Client: The target is a DUF7768 domain-containing protein, possibly just one domain of it: MSEATLAIAKLRTNKPNPNYRPLIFVVAPFTEVVKKDPVIVHKVQSYCRFVYQHGGIPICPQLYLPQFINLHHSQEFQVATFINIVLLTKCAEAWSFGKPTHDMCYFIRFAKRKNKNIRYFNNEMEAN

The starting antibody Fv is: VH: EVTLKESGPALVKPTQTLTLTCTFSGFSFSEIGVAVGWIRQPPGKALEWLANIYYSDEKNYNPSLKNRLTISKDTSKNQVVLTMTNMDPVDTATYYCARNYFFRFDVWGQGTMVTVSS VL: DIQMTQSPSSLSASVGDRVTITCLASEDVGFLFAWYQQKPGKAPKLLIYAAELLESGVPSRFSGSGSGTDYTLTISSLQPEDFATYYCQQGLGSTTTFGGGTKVEIK

In silico complex, binder last:
């Protein structure tokens, strides 16, 4: 069994609803998605699909917030960072994809401080 | 290896304009969330924030000094420039530039002492 | 403008003591809060950011806590190298404010 399959199985333990899906925070390059590089955007979308296919609910503010928050404005970036932290805090786990960037490391360190389990995958979604 | 270094005059006469340059390496304003700030410290006194310039070219100034301050950046030279007009002996201080990244000043220059006197 | 009230302005302590420094912000500054250490003749050094996150290379005896308007830096067992001046800093909105500083001196 893959690490992702085992992680979801553990989080489903003692959940009577067969449709239950744990919230999984997707840690991916936030600043790279803001640059709107189609290759990076599609890659982050594939991380969300990976979470979905393994039975989680992907929480990925990196894809969501740029649709209505101007991240090129420093005060809106400040609020966007706060929204990421709030959503991370509400997730069961965080799953990190690819080599951590500076913005990814910020959220990884915050997740560790909040005692969230963090799982690491490469950019091909293979367990590290 | 992020570094910043302040440069400018060590001595300025009252009423003159101070121009300070912060030259940095190891990061760029192409990184979202990056800023460079100026902070001063009179001898034996507390830190006082002066100004920030952000990756977006947004600028923020200490409200008590904003009529005297101008901050700018030259991204091709990795430089930030602070100008402070109408210098007075009370402005004698060590002036620091520092990188602000994700809402904290994580790397500081060594500081440059500016003395304002006749 | 956000005002920062840092207390105490100075304290004397012995090696091994638990030291607590407080900052009160005039309004809710959230997680946009940091603590710095400064030794004489040196630039300040970041200790704590996001109110409670320890900067890389900072000893685990340093900790930050607080939310809203009330923030605390704690040194669990003071060491000889910890005698310094400490500053809090907020960065909410369009301004940045440092506290007035706390000088920690040997008793």
């Amino acid at each position: 069994m893959s690490e992702a399959t085992l992680a979801i199985a553990k989080l489903r333990t003692n959940k009577p609803n067969p449709n239950y899906r744990p919230l999984i925070f997707v840690v991916a390059p936030f600043t790279e998605v803001v640059k709107k590089d189609p290759v990076i955007v599609h890659k982050v979308q594939s991380y969300c699909r990976f979470v979905y296919q393994h039975g989680g609910i992907p929480i990925c503010p990196q894809l969501y917030l740029p649709q209505f928050i101007n991240l090129h404005h420093s005060q809106e970036f400040q609020v966007a960072t706060f929204i990421n932290i709030v959503l991370l805090t509400k997730c069961a786990e965080a799953w990190s994809f690819g080599k951590p960037t500076h913005d990814m490391c910020y959220f990884i360190r915050f997740a560790k401080r909040k005692n969230k389990n963090i799982r690491y995958f490469n950019n091909e979604m293979e367990a590290n | 290896e992020v570094t910043l270094k302040e440069s400018g005059p060590a001595l300025v006469k009252p009423t003159q304009t101070l121009t300070l340059t912060c030259t940095f390496s190891g990061f760029s304003f192409s990184e979202i969330g990056v800023a460079v700030g100026w902070i001063r410290q009179p001898p034996g006194k507390a830190l006082e924030w002066l100004a920030n310039i952000y990756y977006s070219d947004e600028k923020n100034y200490n409200p008590s000094l904003k009529n005297r301050l101008t901050i700018s950046k030259d991204t091709s030279k990795n430089q930030v420039v602070l100008t402070m007009t109408n210098m007075d002996p009370v402005d004698t201080a060590t002036y620091y530039c520092a990188r602000n990244y994700f809402f904290r000043f994580d790397v500081w220059g060594q500081g440059t002492m500016v003395t304002v006197s006749s | 403008d956000i005002q920062m009230t840092q207390s105490p302005s100075s304290l004397s302590a012995s090696v091994g003591d638990r030291v607590t420094i407080t900052c009160l912000a005039s309004e809710d500054v959230g997680f946009l809060f940091a603590w710095y250490q400064q030794k004489p003749g040196k630039a300040p050094k970041l200790l704590i950011y996001a109110a409670e996150l320890l900067e890389s290379g900072v000893p685990s005896r340093f900790s930050g806590s607080g939310s809203g308007t009330d923030y605390t830096l704690t040194i669990s067992s003071l060491q000889p190298e910890d005698f310094a001046t400490y500053y809090c800093q907020q960065g909410l909105g369009s301004t940045t404010t440092f506290g007035g500083g706390t000088k920690v001196e040997i008793k």

Where do they meet?

Consultant: The site is mostly helical, covering target residues around T31 and K35, F77 to I85, and H102 to K114, plus the L71 to H73 loop and adjoining S74. All structures and binding outcomes here are computed, not measured. Numbering is sequential along each chain, and antibody residues are marked heavy or light.

Client: Heavy F103 rests against target F77, Q78 and T81. What does F to H at position 103 do?

Consultant: Predicted affinity is lower, so the starting design stays. No reliable bound structure emerges, but histidine is probably too polar to replace a phenyl ring beside target F77.

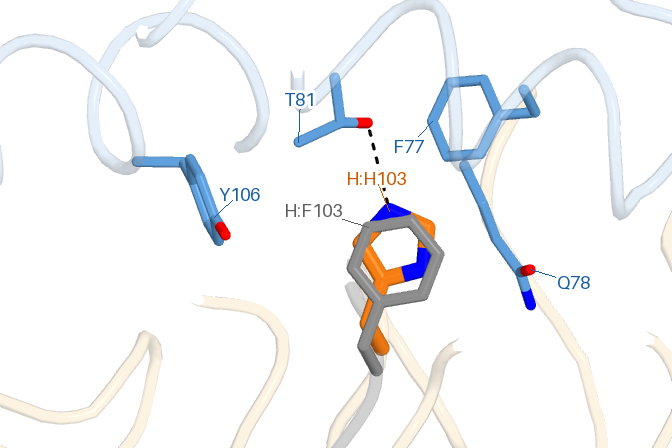
Heavy F to H at position 103, with the old side chain gray, the new one orange, and target F77, Q78, T81 and Y106 blue. These views use one predicted model apiece and draw its polar contacts as dashes; the text counts only contacts that most of the models share.

Client: Heavy I32 touches target T31, V34 and F77. How about I to V at position 32?

Consultant: It ranks far higher and becomes the best design so far. Valine keeps target T31 and V34 and trades F77 for K35, while heavy S56 gains a hydrogen bond to the target H72 backbone. The smaller side chain may let the neighboring loops settle closer.

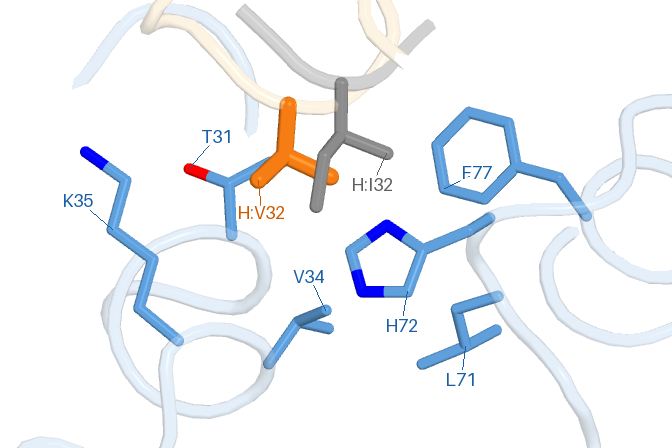
Heavy I to V at position 32, with target T31, V34, K35 and F77.

Client: Take heavy Y to E at position 54, light L to I at position 53 and light G to N at position 91. The tyrosine touches target S74, the leucine meets R109, F110 and R113, and the glycine backbone hydrogen-bonds to Q78.

Consultant: This variant comes out far behind in the prediction and is dropped. Its placement on the target is uncertain, so contacts cannot identify the costly substitution.

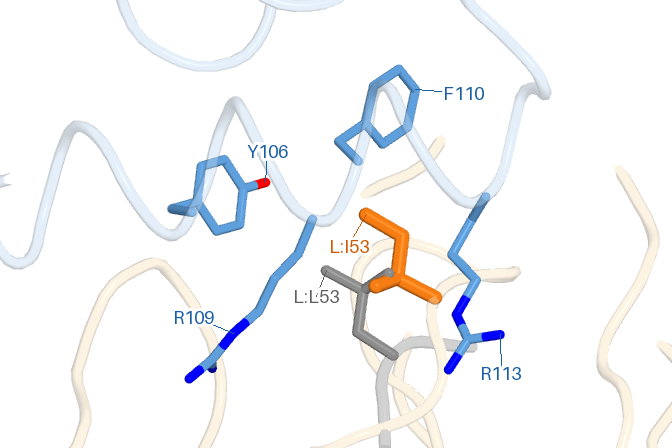
Light L to I at position 53, with target R109, F110 and R113.

Client: Heavy E58 lies against target H73 and S74, hydrogen-bonding to the serine's backbone and side chain. What about E to L at position 58?

Consultant: That is computed to be strongly unfavorable, so glutamate stays. There is no dependable model of the complex, but leucine's inability to form those hydrogen bonds is a likely cause.

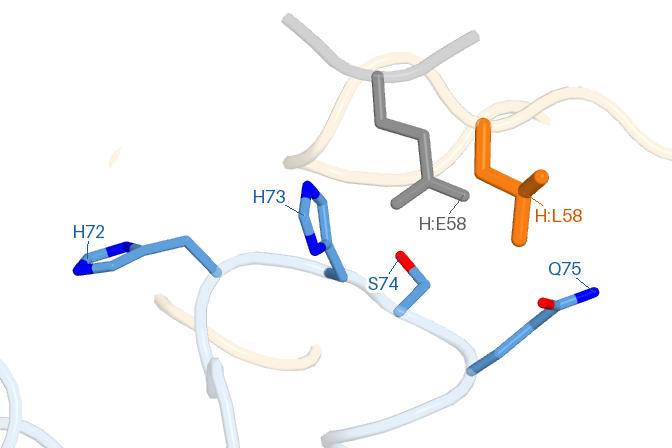
Heavy E to L at position 58, with target H73 and S74.

Client: And heavy S to D at position 30 with heavy Y to E at position 55? The serine backbone hydrogen-bonds to target K35, and the tyrosine to H72 and the L71 backbone.

Consultant: Predicted affinity is higher, and both carry forward. Heavy E55 keeps a hydrogen bond to target H72, heavy D30 only grazes K35, and heavy E31 gains a bond to target T31. Added negative charge may suit this lysine- and histidine-bearing edge, though neither substitution is isolated.

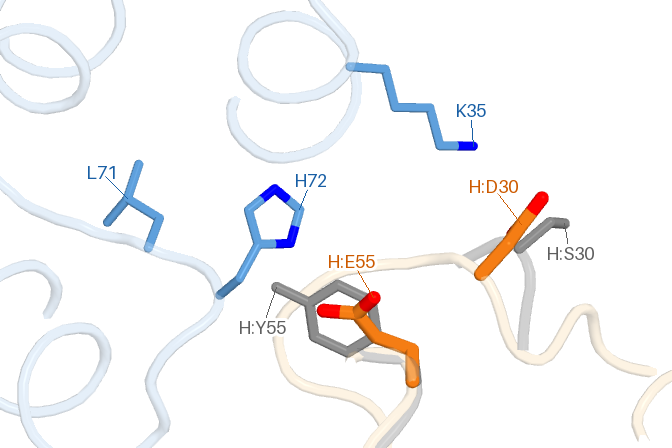
Heavy Y to E at position 55 and S to D at position 30, with target K35, L71 and H72.

Client: Consider heavy N to H at position 60, heavy F to K at position 102 and light G to T at position 30. The asparagine brushes target S74, the phenylalanine contacts F77, D103, Y106 and F107, and the glycine has no stable partner.

Consultant: This is expected to be a much weaker binder and is set aside. Heavy H60 hydrogen-bonds to target S74 and light T30 stays free, but heavy K102 retains only F77 and Y106. Putting a charge among aromatic rings is the likeliest cost.

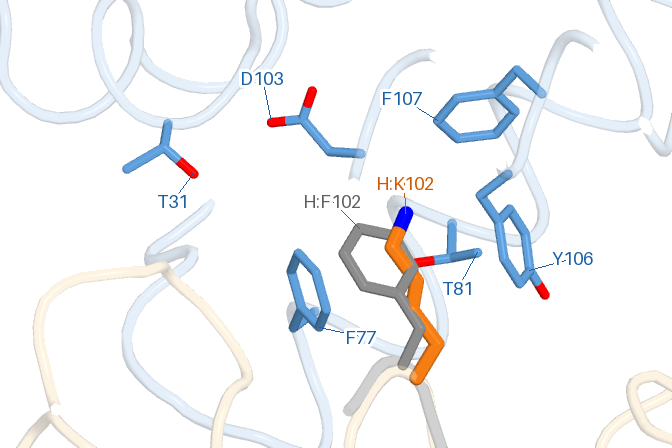
Heavy F to K at position 102, with target F77, D103, Y106 and F107.

Client: Heavy V34 and V36 make no lasting target contact. What of V to L at position 34 with V to I at position 36?

Consultant: The ranking is about the same, and both valines stay. Neither replacement engages the target, which probably explains the indifference.

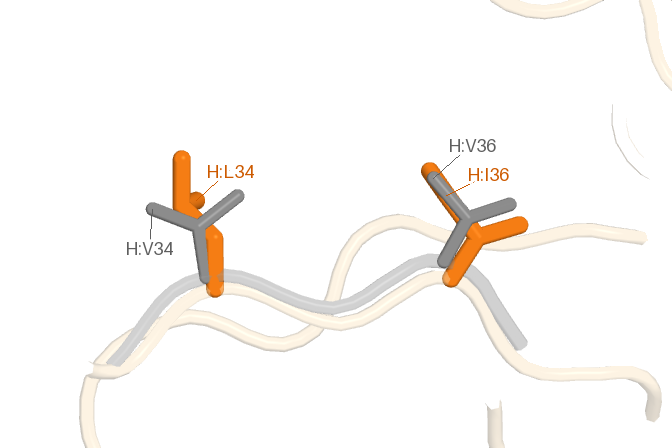
Heavy V to L at position 34 and V to I at position 36, with no target residue close enough to draw.

Client: In the light chain, take F to I at position 31, Y to W at position 49 and A to F at position 50. The phenylalanine covers target T81, F82 and I85, the tyrosine touches Y106 and hydrogen-bonds to R109, and the alanine meets F110.

Consultant: Predicted affinity is far lower, so none is kept. Light I31 merely skims target I85, light W49 keeps Y106 but loses the R109 bond, and light F50 contacts T81 and I85 instead of F110. The new ring apparently cannot make up for the lost contacts.

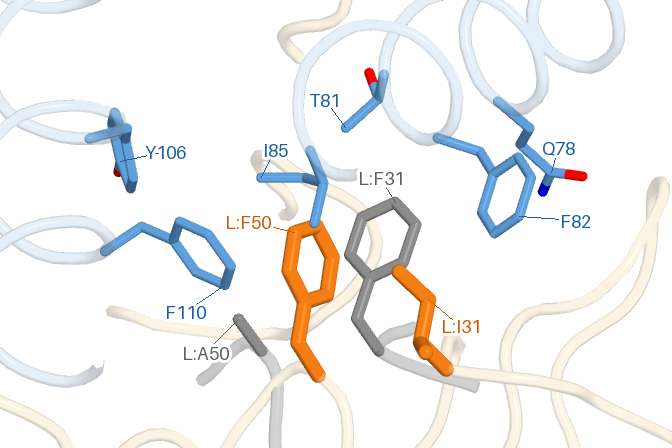
Light F to I at position 31 and A to F at position 50, with target T81, F82, I85 and F110.

Client: What about heavy F to Y at position 102, light G to A at position 91 and light L to K at position 92? The phenylalanine sits among target F77, D103, Y106 and F107, while the glycine backbone bonds to Q78, which the leucine brushes.

Consultant: The variant comes out ahead in the prediction and is now the best design so far. Heavy Y102 keeps those partners and adds target T81, while both light positions meet Q78 as before. Extending the aromatic side chain may help, but the credit cannot be divided.

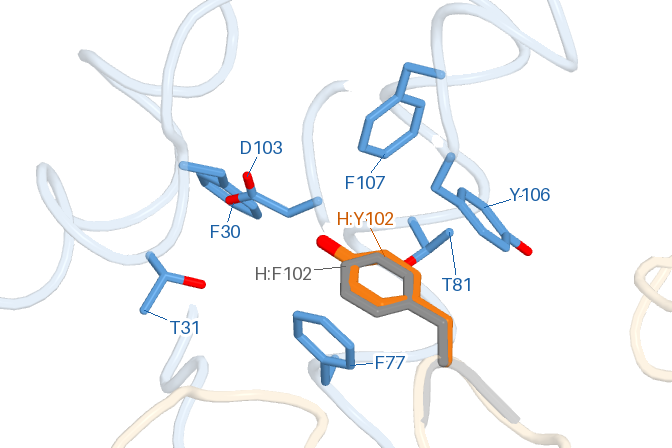
Heavy F to Y at position 102, with target F77, T81, Y106 and F107.

Client: Suppose we combine heavy E to T at position 31, heavy Y to V at position 102 and light E to W at position 55. Heavy E31 hydrogen-bonds to target T31 near the like-charged D103, the tyrosine sits in that aromatic cluster, and light E55 grazes R109.

Consultant: It ranks far lower and is discarded. Heavy V102 reaches only target Y106, heavy T31 touches target T31 without the hydrogen bond, and light W55 skims H102 and R109. Valine is probably too short to span the cluster.

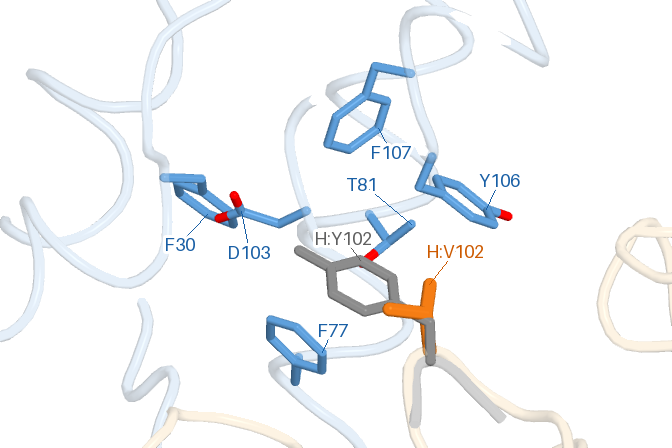
Heavy Y to V at position 102, with target F77, T81, Y106 and F107.

Client: Heavy D30 now forms a salt bridge with target K35. What does D to W at position 30 do?

Consultant: Predicted affinity is essentially unchanged, so aspartate stays. Tryptophan lies against target T31 and K35, and its backbone hydrogen-bonds to K35. These contacts may offset the lost salt bridge.

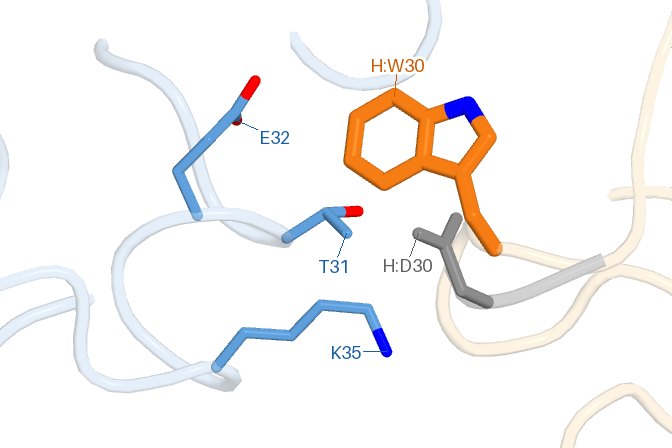
Heavy D to W at position 30, with target T31, E32 and K35.

Client: And heavy V to L at position 34 alone, where valine still has no steady target partner?

Consultant: It comes out about level in the prediction and is not adopted. Leucine also stays off the target, consistent with the paired variant.

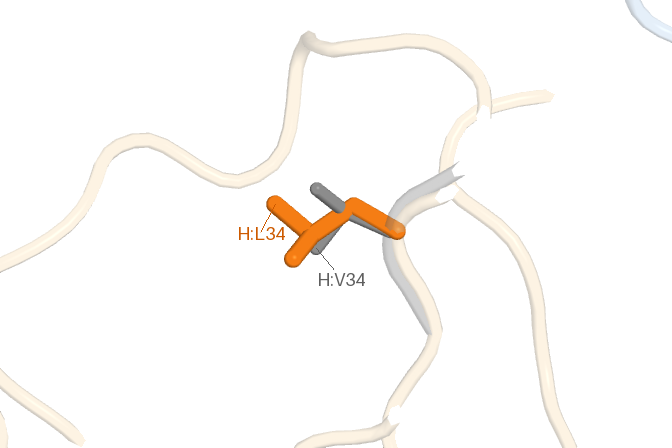
Heavy V to L at position 34, with no target residue close enough to draw.

Client: Take heavy V to F at position 32, heavy Y to N at position 54 and light A to L at position 50. The valine now contacts target T31, V34, L71, H72 and F77, the tyrosine S74, and the alanine F110.

Consultant: Together they are computed to be strongly unfavorable and are left out. The binding geometry is unresolved, so crowding where the two small residues sat is only a guess.

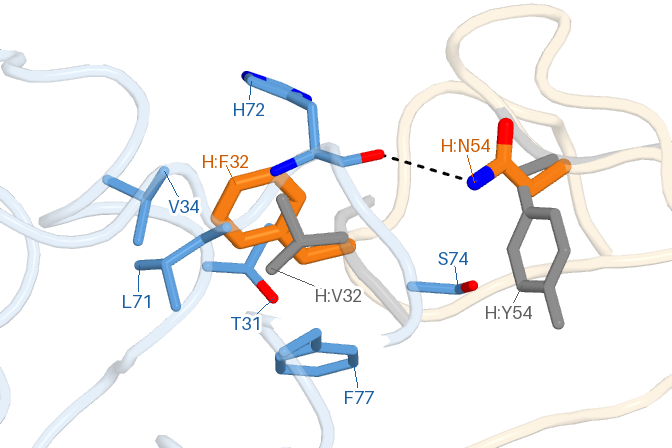
Heavy V to F at position 32 and Y to N at position 54, with target V34, H72, S74 and F77.

Client: How about heavy Y to F at position 101, heavy R to H at position 104 and light T to Y at position 96? Heavy Y101 touches target H102 and D103, bonding to the latter's backbone. The arginine brushes H102 and Y106, and the threonine has no stable contact.

Consultant: This is expected to be a stronger binder, and all three carry forward. Heavy F101 loses the hydrogen bond but adds target Y106, heavy H104 grazes Y106, and light Y96 stays off the target. Heavy N60 and light S94 gain hydrogen bonds to target S74, so part of the benefit may be indirect.

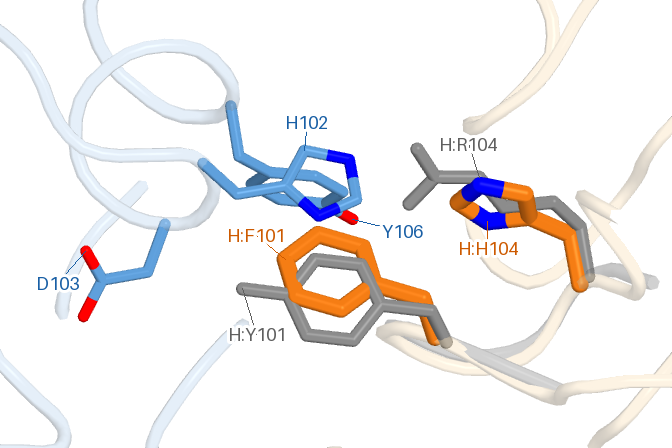
Heavy Y to F at position 101 and R to H at position 104, with target H102, D103 and Y106.

Client: Consider heavy D to K at position 30, heavy F to L at position 101 and light Y to H at position 49. The aspartate pairs with target K35, the phenylalanine meets H102, D103 and Y106, and the tyrosine touches Y106.

Consultant: That ranks lower, leaving the best design so far unchanged. Heavy K30 loses the salt bridge, heavy L101 keeps only target H102, and light H49 still touches Y106. Reduced packing and repulsion from target K35 could both contribute.

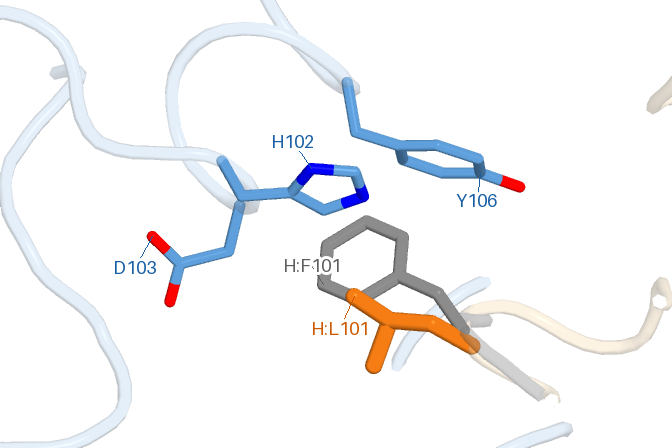
Heavy F to L at position 101, with target H102, D103 and Y106.

Client: What of heavy D to Q at position 30 with light L to W at position 53? The aspartate bridges to target K35, and the leucine nestles against R109, F110 and R113.

Consultant: Predicted affinity is much lower, and neither is kept. Heavy Q30 only brushes target T31 and K35, light W53 loses R109, and heavy E55 loses its bond to H72. Since an earlier variant gives up the salt bridge at no apparent cost, bulk at light 53 is a plausible but unproven cause.

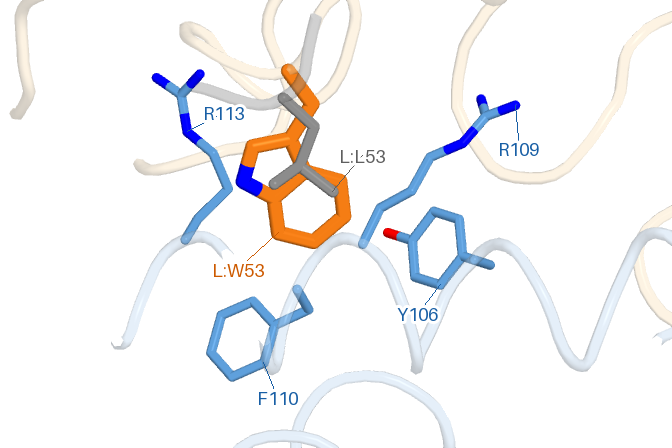
Light L to W at position 53, with target R109, F110 and R113.

Client: Which design is best overall?

Consultant: The one carrying heavy D30, V32, E55, F101, Y102 and H104 with light A91, K92 and Y96. It ranks far higher than the start, with a confidently modelled interface: VH: EVTLKESGPALVKPTQTLTLTCTFSGFSFDEVGVAVGWIRQPPGKALEWLANIYESDEKNYNPSLKNRLTISKDTSKNQVVLTMTNMDPVDTATYYCARNFYFHFDVWGQGTMVTVSS VL: DIQMTQSPSSLSASVGDRVTITCLASEDVGFLFAWYQQKPGKAPKLLIYAAELLESGVPSRFSGSGSGTDYTLTISSLQPEDFATYYCQQAKGSTYTFGGGTKVEIK

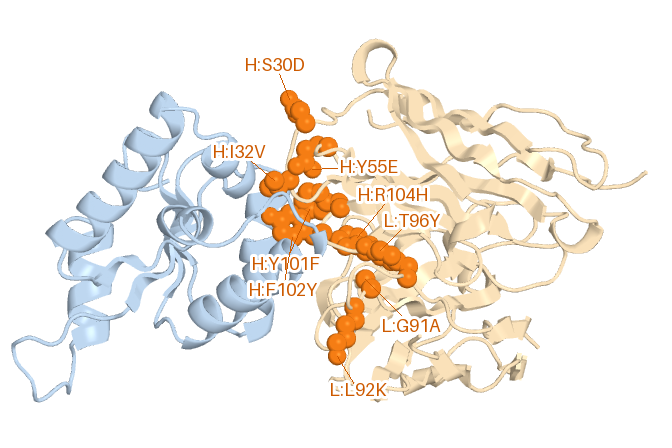
The final complex, with the target pale blue, the binder pale orange and side chains that differ from the start as orange spheres.

Client: What does this target want from a binder?

Consultant: The predictions favor aromatic rings at heavy 101 to 103 against the target surface around F77, T81 and Y106, and light F31 against F82 and I85. They favor compact valine at heavy 32 and hydrogen-bonding partners for target H72 and S74, especially heavy E58. The best model also retains light L53 on target F110, light E52 paired with R113 and K114, and backbone bonds from light 91 and 93 to Q78.

Heavy 30 and 34 tolerate some change. The predictions argue against histidine at heavy 103 and leucine at heavy 58. Less certainly, because those substitutions come in groups, they discourage short or charged side chains at heavy 102 and extra bulk at heavy 32, light 50 and light 53.